# An antibody Fv against an FeS cluster biogenesis domain-containing protein

The target is an FeS cluster biogenesis domain-containing protein from the Parcubacteria group.

Target sequence: MTFFVADDAFDYIVEARNNAGKQHCDYMRVYIREDVKSCCGPAYGFEFAEYSEPQDYYLPFEKRGVGILRVLIDPKWKDILNNVEIVLVDMPMVPMGKGLKIKNPNVRSKCACGN

Starting Fv, numbered sequentially along each chain: VH: EVQLQQSGAELVRAGSSVKMSCKASGYTFTKYKMNWVKQRPGQGLEWIGYILPSTDYIKYNEKFKGKTTLTVDKSSSTAYMQLRSLTSEDSAVYFCARYDMNLPGGALDYWGQGTTLTVSS VL: DIQMTQTTSSLSASLGDRVTISCRASQDIKNPLNWYQQKPDGTVKLLIYYASRLFSGVPSRFSGSGSGTDYSLTISNLEQEDIATYFCQQDINKPLTFGGGTKLEIK

The two are predicted to dock like this:
Amino acid sequence: MTFFVADDAFDYIVEARNNAGKQHCDYMRVYIREDVKSCCGPAYGFEFAEYSEPQDYYLPFEKRGVGILRVLIDPKWKDILNNVEIVLVDMPMVPMGKGLKIKNPNVRSKCACGN
Amino acid sequence: EVQLQQSGAELVRAGSSVKMSCKASGYTFTKYKMNWVKQRPGQGLEWIGYILPSTDYIKYNEKFKGKTTLTVDKSSSTAYMQLRSLTSEDSAVYFCARYDMNLPGGALDYWGQGTTLTVSS
Amino acid sequence: DIQMTQTTSSLSASLGDRVTISCRASQDIKNPLNWYQQKPDGTVKLLIYYASRLFSGVPSRFSGSGSGTDYSLTISNLEQEDIATYFCQQDINKPLTFGGGTKLEIK
């Protein structure tokens, strides 16, 4: 399984973990939100976690001078999350003006919602 | 350059408590989990738990919960482990070790020299 | 808890030999597998992390390999200073767990 994290998204995630007081969490779980409807492909979730599950895909990322990010993916999302990239994008609708987005080659770009 | 200096050997009576120290130098103490590991003579290694000095978050191995208390003094860059209700099973060498999550997968990259605890009947 | 097994508790070899120390996990640990060296004086040092990556300052005659449940540490061109006990340790989940150790002696 392959997975990518953009350089500026890495920095954003590490800072978000620190700001949330989650520095003890070794992992970040990336998943599909089953409780949310989306008009433009899957709704994604990100959660800092202390534990992995034995079946999880484990994907370490490192950036010298910043730290390491340990991504966990449940095998049930293997096909839809394969070859995706976490990117940092401008989000003028949120207070910080930036947020994380998943670039997903497994999702067809047929949406008219403006995502 | 990274150094973990542990307190000296202890000889204590069964039923009492002991508190040992681990003084860190050569790195930013608050950025790394401080772990503790037990080694009985001729035996393997057992992970006791860690404390994250920046948040005081503690994770214990369930086996040692109730036996141990982990604390830190950030001003002196020193971690402490207290063992209570001592028995002969607590006679061991105790190591502090720094957890480096900047290594892929993580590892205990630097270890103290160990503190020998002997519990007398 | 993930059980780590080193079936060989002691090993005797000659200077210049190549030795391999095995470690088996009770389940797939996805490569966060570390190797530590404990010298006879009790000092412990990290050798290998993430199954095969050499820690800073460790001689290149040390190497690690493996995946899934089966891992090994290889010491090529054995030297006198390599007299030690070697421990594997999984780092995929808590509690962190160690193998029972393999004591290396040189004839």
């Amino acid at each position: 399984m392959t997975f990518f994290v953009a350089d500026d998204a890495f920095d954003y995630i590490v800072e978000a973990r620190n700001n949330a007081g989650k520095q003890h969490c070794d992992y970040m779980r990336v998943y599909i939100r089953e409780d949310v409807k989306s008009c433009c492909g899957p709704a994604y979730g990100f959660e800092f976690a202390e534990y992995s599950e034995p079946q999880d895909y484990y994907l370490p990322f490192e950036k010298r001078g910043v730290g390491i990010l340990r991504v966990l993916i449940d095998p049930k999302w293997k096909d839809i999350l394969n070859n995706v990239e976490i990117v940092l994008v401008d989000m003028p609708m949120v207070p910080m003006g930036k947020g994380l987005k998943i670039k997903n080659p497994n999702v067809r770009s047929k949406c008219a919602c403006g995502n | 350059e990274v150094q973990l200096q542990q307190s000296g050997a202890e000889l204590v009576r069964a039923g009492s408590s002991v508190k040992m120290s681990c003084k860190a130098s050569g790195y930013t103490f608050t950025k790394y989990k401080m772990n503790w590991v037990k080694q009985r003579p001729g035996q393997g290694l057992e992970w006791i738990g860690y404390i994250l000095p920046s948040t005081d978050y503690i994770k214990y191995n369930e086996k040692f919960k109730g036996k141990t208390t982990l604390t830190v003094d950030k001003s002196s860059s020193t971690a402490y482990m207290q063992l209570r209700s001592l028995t002969s099973e607590d006679s061991a060498v105790y190591f502090c070790a720094r957890y480096d999550m900047n290594l892929p997968g993580g590892a205990l990259d630097y270890w103290g020299q160990g503190t020998t605890l002997t519990v007398s009947s | 808890d993930i059980q780590m097994t080193q079936t060989t508790s002691s090993l005797s070899a000659s200077l210049g030999d190549r030795v391999t120390i095995s470690c088996r996990a009770s389940q797939d640990i996805k490569n966060p597998l570390n190797w530590y060296q404990q010298k006879p004086d009790g000092t412990v040092k990290l050798l290998i992390y993430y199954a095969s990556r050499l820690f800073s300052g460790v001689p290149s005659r040390f190497s690690g390999s493996g995946s899934g449940t089966d891992y090994s540490l290889t010491i090529s061109n054995l030297e006198q200073e390599d007299i030690a006990t070697y421990f594997c340790q999984q780092d995929i989940n808590k509690p962190l767990t160690f193998g029972g150790g393999t004591k290396l002696e040189i004839k």

Every structure and outcome here is a model's prediction, and no binding was measured.

## Heavy-chain K33R

Q: Heavy-chain K33, in CDR-H1, forms a salt bridge with target D26, lies against H24 and hydrogen-bonds to its backbone. What does arginine do here?

A: The variant is superior by the score and becomes the incumbent. R33 keeps those contacts and adds a hydrogen bond to the target's Q23 backbone, probably because its broad guanidinium group can serve several acceptors at once. Elsewhere, heavy-chain L103 gains a backbone bond to target R70, and light-chain R53 pairs with target E62.

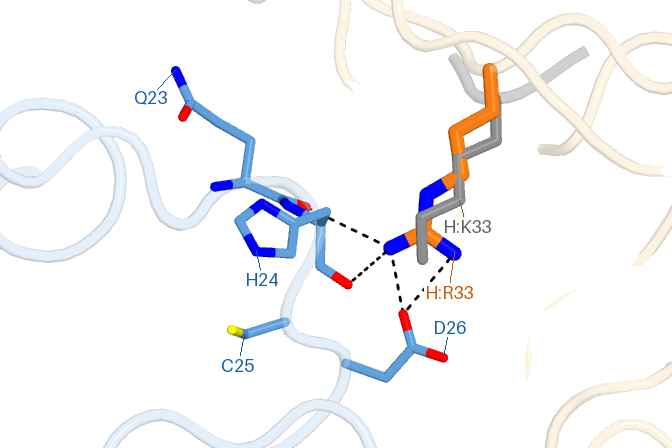
Heavy-chain K33R beside target Q23, H24, C25 and D26, with the old side chain gray, the new one orange and target residues blue. Throughout, dashed lines are the polar contacts of just the one model drawn; some don't hold up in repeat predictions, and the text doesn't count them.

## Heavy-chain P104Q

Q: In CDR-H3, heavy-chain P104 rests on target E62 and I68. How does polar glutamine compare?

A: The score is about level, so the incumbent stays. Q104 trades I68 for P60. Target R70 loses backbone bonds from heavy-chain M101 and L103 but gains heavy-chain G105 and light-chain D91 as partners, and these exchanges may cancel.

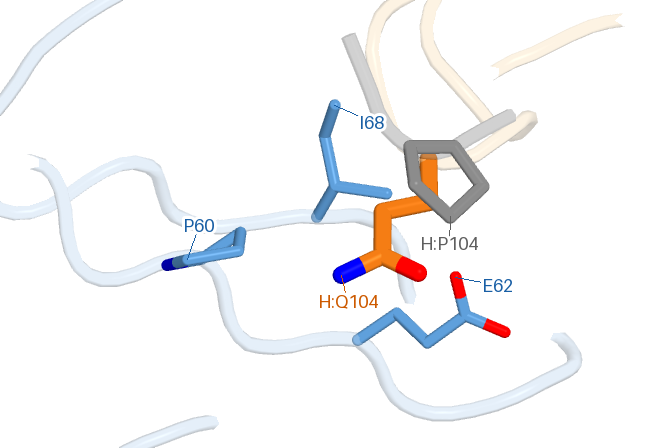
Heavy-chain P104Q with target P60, E62 and I68.

## Heavy-chain M101R + light-chain D91S

Q: Heavy-chain M101 bonds through its backbone to target R70, while light-chain D91 only grazes target Y27. What follows from these two substitutions?

A: The pair is superior by the score, and both are carried forward. R101 retains the R70 bond and engages target D26 through a salt bridge and a hydrogen bond to its backbone, despite lying near the positive R17 and R70. S91 still only grazes Y27. The D26 contacts are a plausible cause, but neither substitution is tested alone here.

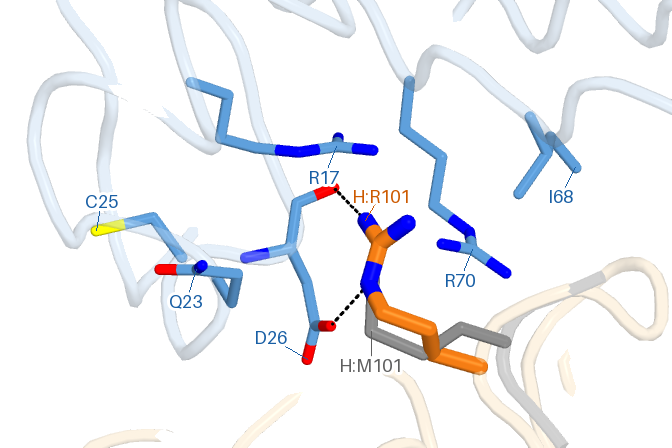
Heavy-chain M101R with target R17, Q23, C25, D26, I68 and R70.

## Light-chain I92L

Q: Light-chain I92, in CDR-L3, leans on target Y58 and makes a backbone bond to Y27. Does moving the side chain's branch matter?

A: By the score it makes little difference, and I92 is kept. Leucine preserves the backbone bond but leaves Y58, while light-chain K30 gains a bond to the target's D56 backbone. That particular packing contact seems dispensable.

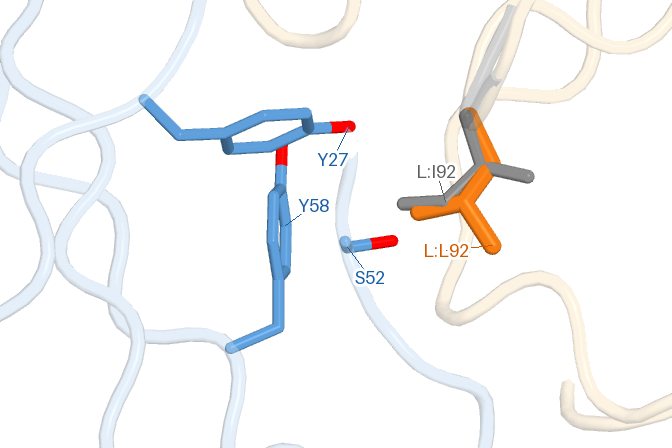
Light-chain I92L with target Y27, S52 and Y58.

## Heavy-chain G105N + light-chain R53Y

Q: Heavy-chain G105 sits at the edge of contact with target Y58 and R70, and light-chain R53 pairs with target E62. What happens when both change?

A: This variant is far inferior by the score. N105 adds no firm contact, Y53 gives up the salt bridge, and light-chain P32 and Y50 come off target Y58. Either lost charge pairing or crowding near Y58 could be responsible.

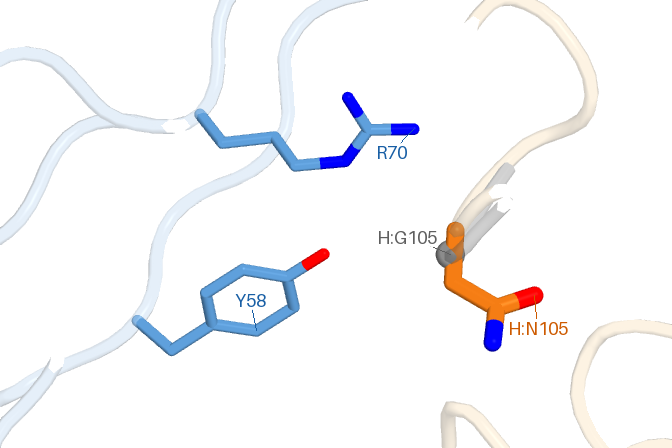
Heavy-chain G105N with target Y58 and R70.

## Light-chain R53H

Q: What if only light-chain R53, the CDR-L2 partner of target E62, is replaced, this time by histidine?

A: The score is essentially unchanged, and R53 stays. H53 has no stable hold on the target, so the salt bridge appears optional. That casts suspicion on G105N in the previous variant, although histidine is an imperfect stand-in for tyrosine.

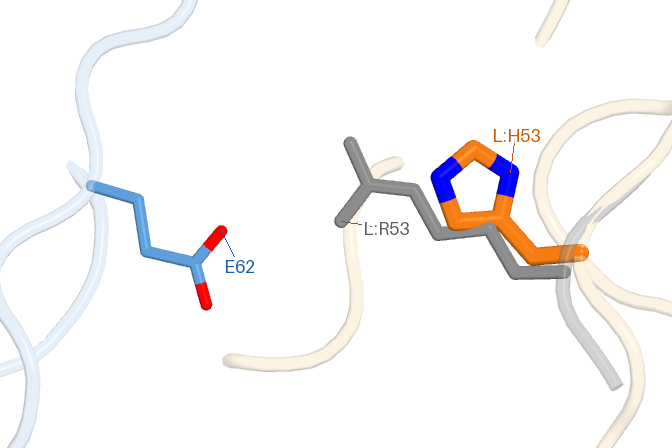
Light-chain R53H with target E62.

## Heavy-chain P104F

Q: How does an aromatic ring fare where heavy-chain P104 meets target E62 and I68?

A: It roughly ties with the incumbent and is not adopted. F104 covers P60 as well as E62 and I68, and its backbone bonds to R70. However, heavy-chain L103 loses its own R70 bond, so a shift in the loop may offset the extra packing.

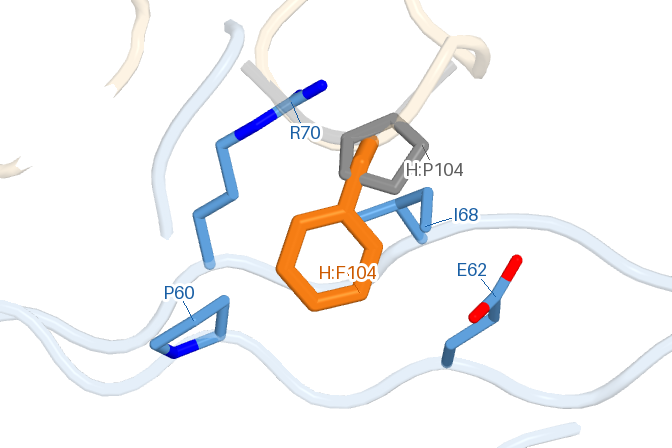
Heavy-chain P104F with target P60, E62, I68 and R70.

## Heavy-chain L52G

Q: Heavy-chain L52, in CDR-H2, lies against target Q23. What comes of removing its side chain?

A: By the score, the result is much inferior. Glycine makes no lasting contact, heavy-chain R33 stops packing against target H24, and heavy-chain R101 swaps the D26 backbone for those of Q23 and C25. Leucine's bulk probably helps seat this target loop.

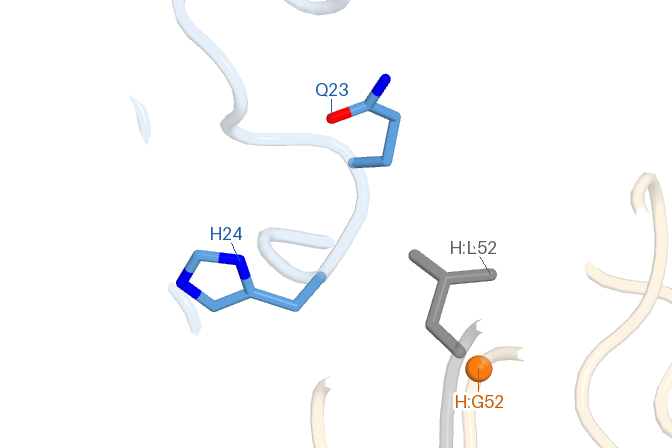
Heavy-chain L52G with target Q23 and H24.

## Heavy-chain N102R

Q: Heavy-chain N102 nestles against target G67. What does a long, positive side chain do there?

A: The score puts it far below the incumbent. R102 merely brushes target V66, G67 and I68, and neighbouring heavy-chain R101 moves its hydrogen bond from the D26 backbone to that of C25. A close fit against glycine likely suits a compact residue.

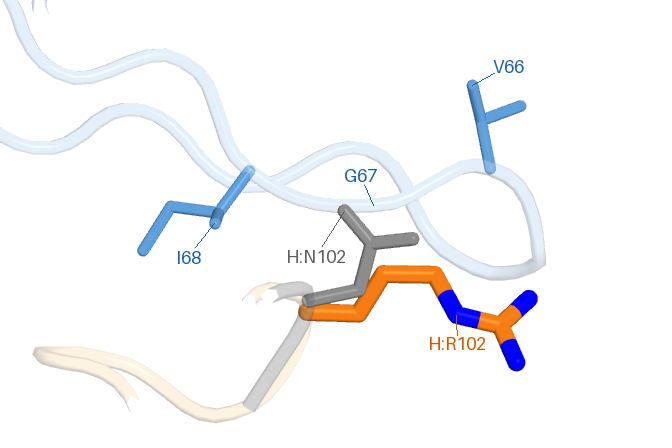
Heavy-chain N102R with target V66, G67 and I68.

## Heavy-chain R101E

Q: Heavy-chain R101 pairs with target D26 and bonds to the R70 backbone or side chain through its own backbone, but sits near the like charges of R17 and R70. What does reversing its charge do?

A: Glutamate is inferior by the score. The R70 bond survives, but both links to D26 give way to a close approach of negative charges. D26 appears to matter more here than the nearby arginines.

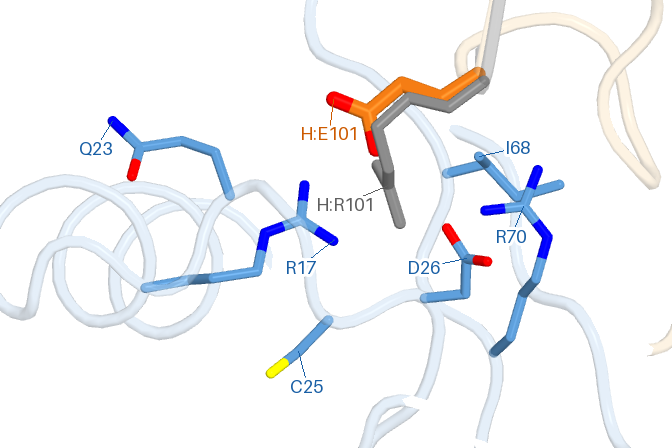
Heavy-chain R101E with target R17, Q23, C25, D26, I68 and R70.

## Light-chain N93I

Q: Light-chain N93 lies on target Y51 and hydrogen-bonds to S52, including its backbone. How does a hydrophobe of similar size perform?

A: It is markedly inferior by the score. I93 hardly reaches S52, light-chain K94 leaves target Y51, and heavy-chain K59 loses its salt bridge with target E50. Isoleucine cannot replace the amide's hydrogen bonds, which probably position this stretch of the target.

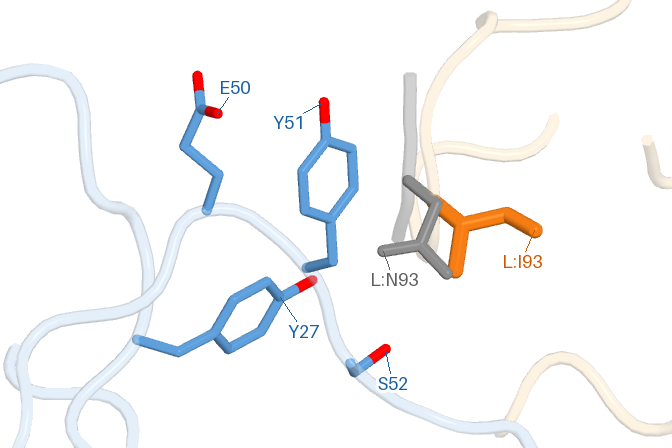
Light-chain N93I with target Y27, E50, Y51 and S52.

## Heavy-chain R33M + light-chain Y50H

Q: Heavy-chain R33 engages target Q23, H24 and D26, and light-chain Y50 presses on target Y58. How do methionine and histidine compare?

A: Together they are far inferior by the score. M33 retains only the H24 packing, H50 has no consistent contact, and heavy-chain R101 and L103 lose their backbone bonds to target R70. Losing arginine's polar network is a likely contributor, but the two effects cannot be separated.

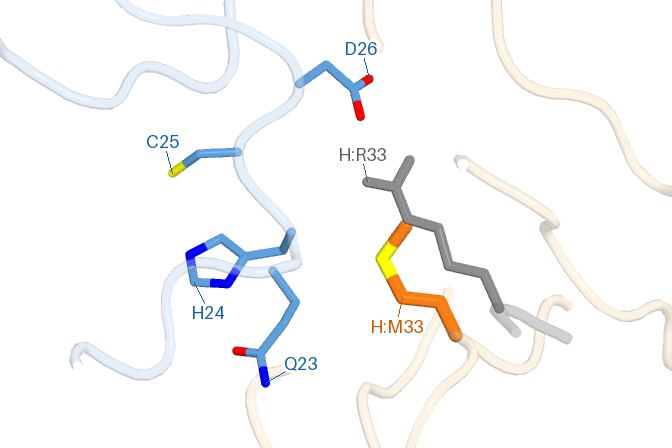
Heavy-chain R33M with target Q23, H24, C25 and D26.

## Heavy-chain G105N + light-chain K30R

Q: Light-chain K30, in CDR-L1, rests on target Y58 and bonds to the P54 backbone, while heavy-chain G105 skims target Y58 and R70. What does this pairing yield?

A: The variant is inferior by the score. R30 adds a bond to the target's D56 backbone, yet light-chain P32 and Y50 again lose Y58. Both variants containing G105N share that loss, which implicates the asparagine without isolating it.

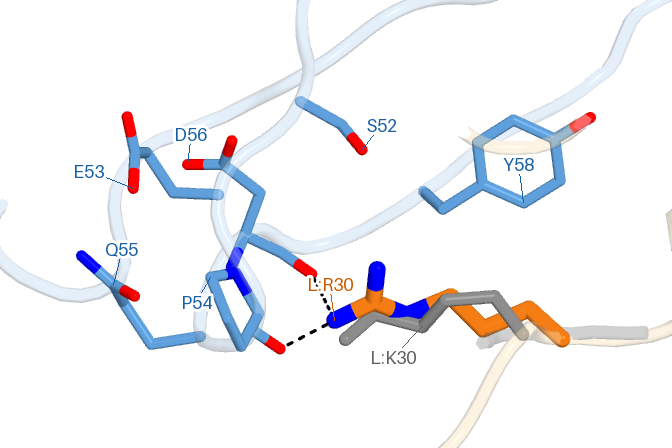
Light-chain K30R with target S52, E53, P54, Q55, D56 and Y58.

## Heavy-chain P104L

Q: Heavy-chain P104 still contacts target E62 and I68. What about leucine?

A: Leucine is superior by the score, giving a new incumbent. It leaves charged E62 and settles on nonpolar P60 and I68, while light-chain K30 gains bonds to the target's E53 and D56 backbones. Unlike glutamine and phenylalanine, it reaches P60 without costing heavy-chain L103 its R70 bond, which may explain the difference.

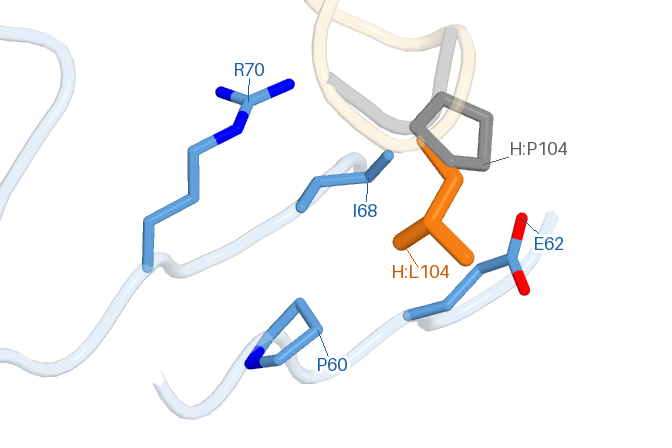
Heavy-chain P104L with target P60, E62, I68 and R70.

## Heavy-chain G105Q

Q: Heavy-chain G105 has only glancing contact with target Y58 and R70. What does glutamine alone do?

A: By the score it is greatly inferior, so glycine stays. Q105 hydrogen-bonds to target Y27, Y58 and R70 and packs against both tyrosines. Meanwhile heavy-chain L103 loses R70, heavy-chain L104 loses P60 and light-chain P32 loses Y58. As suspected for asparagine, a side chain here seems to displace more valuable contacts.

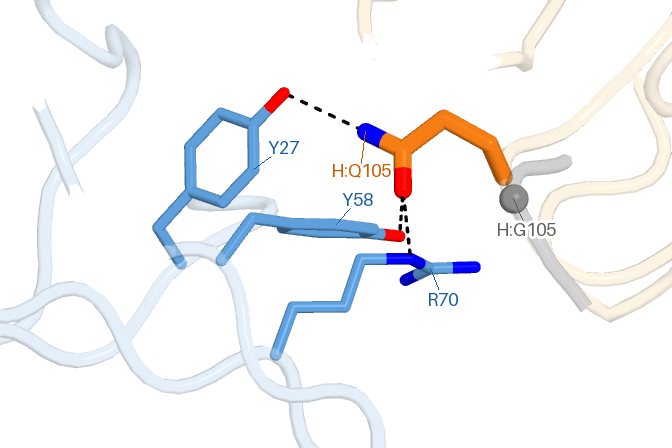
Heavy-chain G105Q with target Y27, Y58 and R70.

## The resulting design

The best design carries heavy-chain K33R + M101R + P104L and light-chain D91S. It is far superior to the start by the score, and its interface is predicted with confidence.

Final sequence: VH: EVQLQQSGAELVRAGSSVKMSCKASGYTFTKYRMNWVKQRPGQGLEWIGYILPSTDYIKYNEKFKGKTTLTVDKSSSTAYMQLRSLTSEDSAVYFCARYDRNLLGGALDYWGQGTTLTVSS VL: DIQMTQTTSSLSASLGDRVTISCRASQDIKNPLNWYQQKPDGTVKLLIYYASRLFSGVPSRFSGSGSGTDYSLTISNLEQEDIATYFCQQSINKPLTFGGGTKLEIK

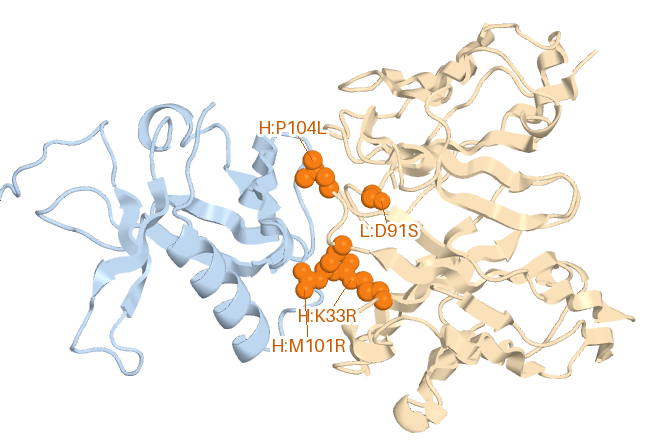
The whole final complex, with the target pale blue, the binder pale orange and side chains that differ from the start as orange spheres.

## What this target wants

At the target's Q23–D26 loop, the predictions favor arginine at heavy-chain 33 and leucine's bulk at heavy-chain 52, with light-chain K94 also pairing with D26. They prefer arginine to glutamate at heavy-chain 101, although its D26 salt bridge is absent from the final model.

Along target E50–S52, they favor the hydrogen-bonding amide of light-chain N93, with heavy-chain Y57 and K59 engaging E50. Target P60 and I68 suit a medium aliphatic residue at heavy-chain 104 that preserves the loop's backbone bonds to R70. Light-chain K30, P32 and Y50 cover target Y58, while light-chain 53 and 92 tolerate some change.

The predictions disfavor glycine at heavy-chain 52, a long charged residue at heavy-chain 102, a hydrophobe at light-chain 93, and amide side chains in place of heavy-chain G105, even when they add hydrogen bonds.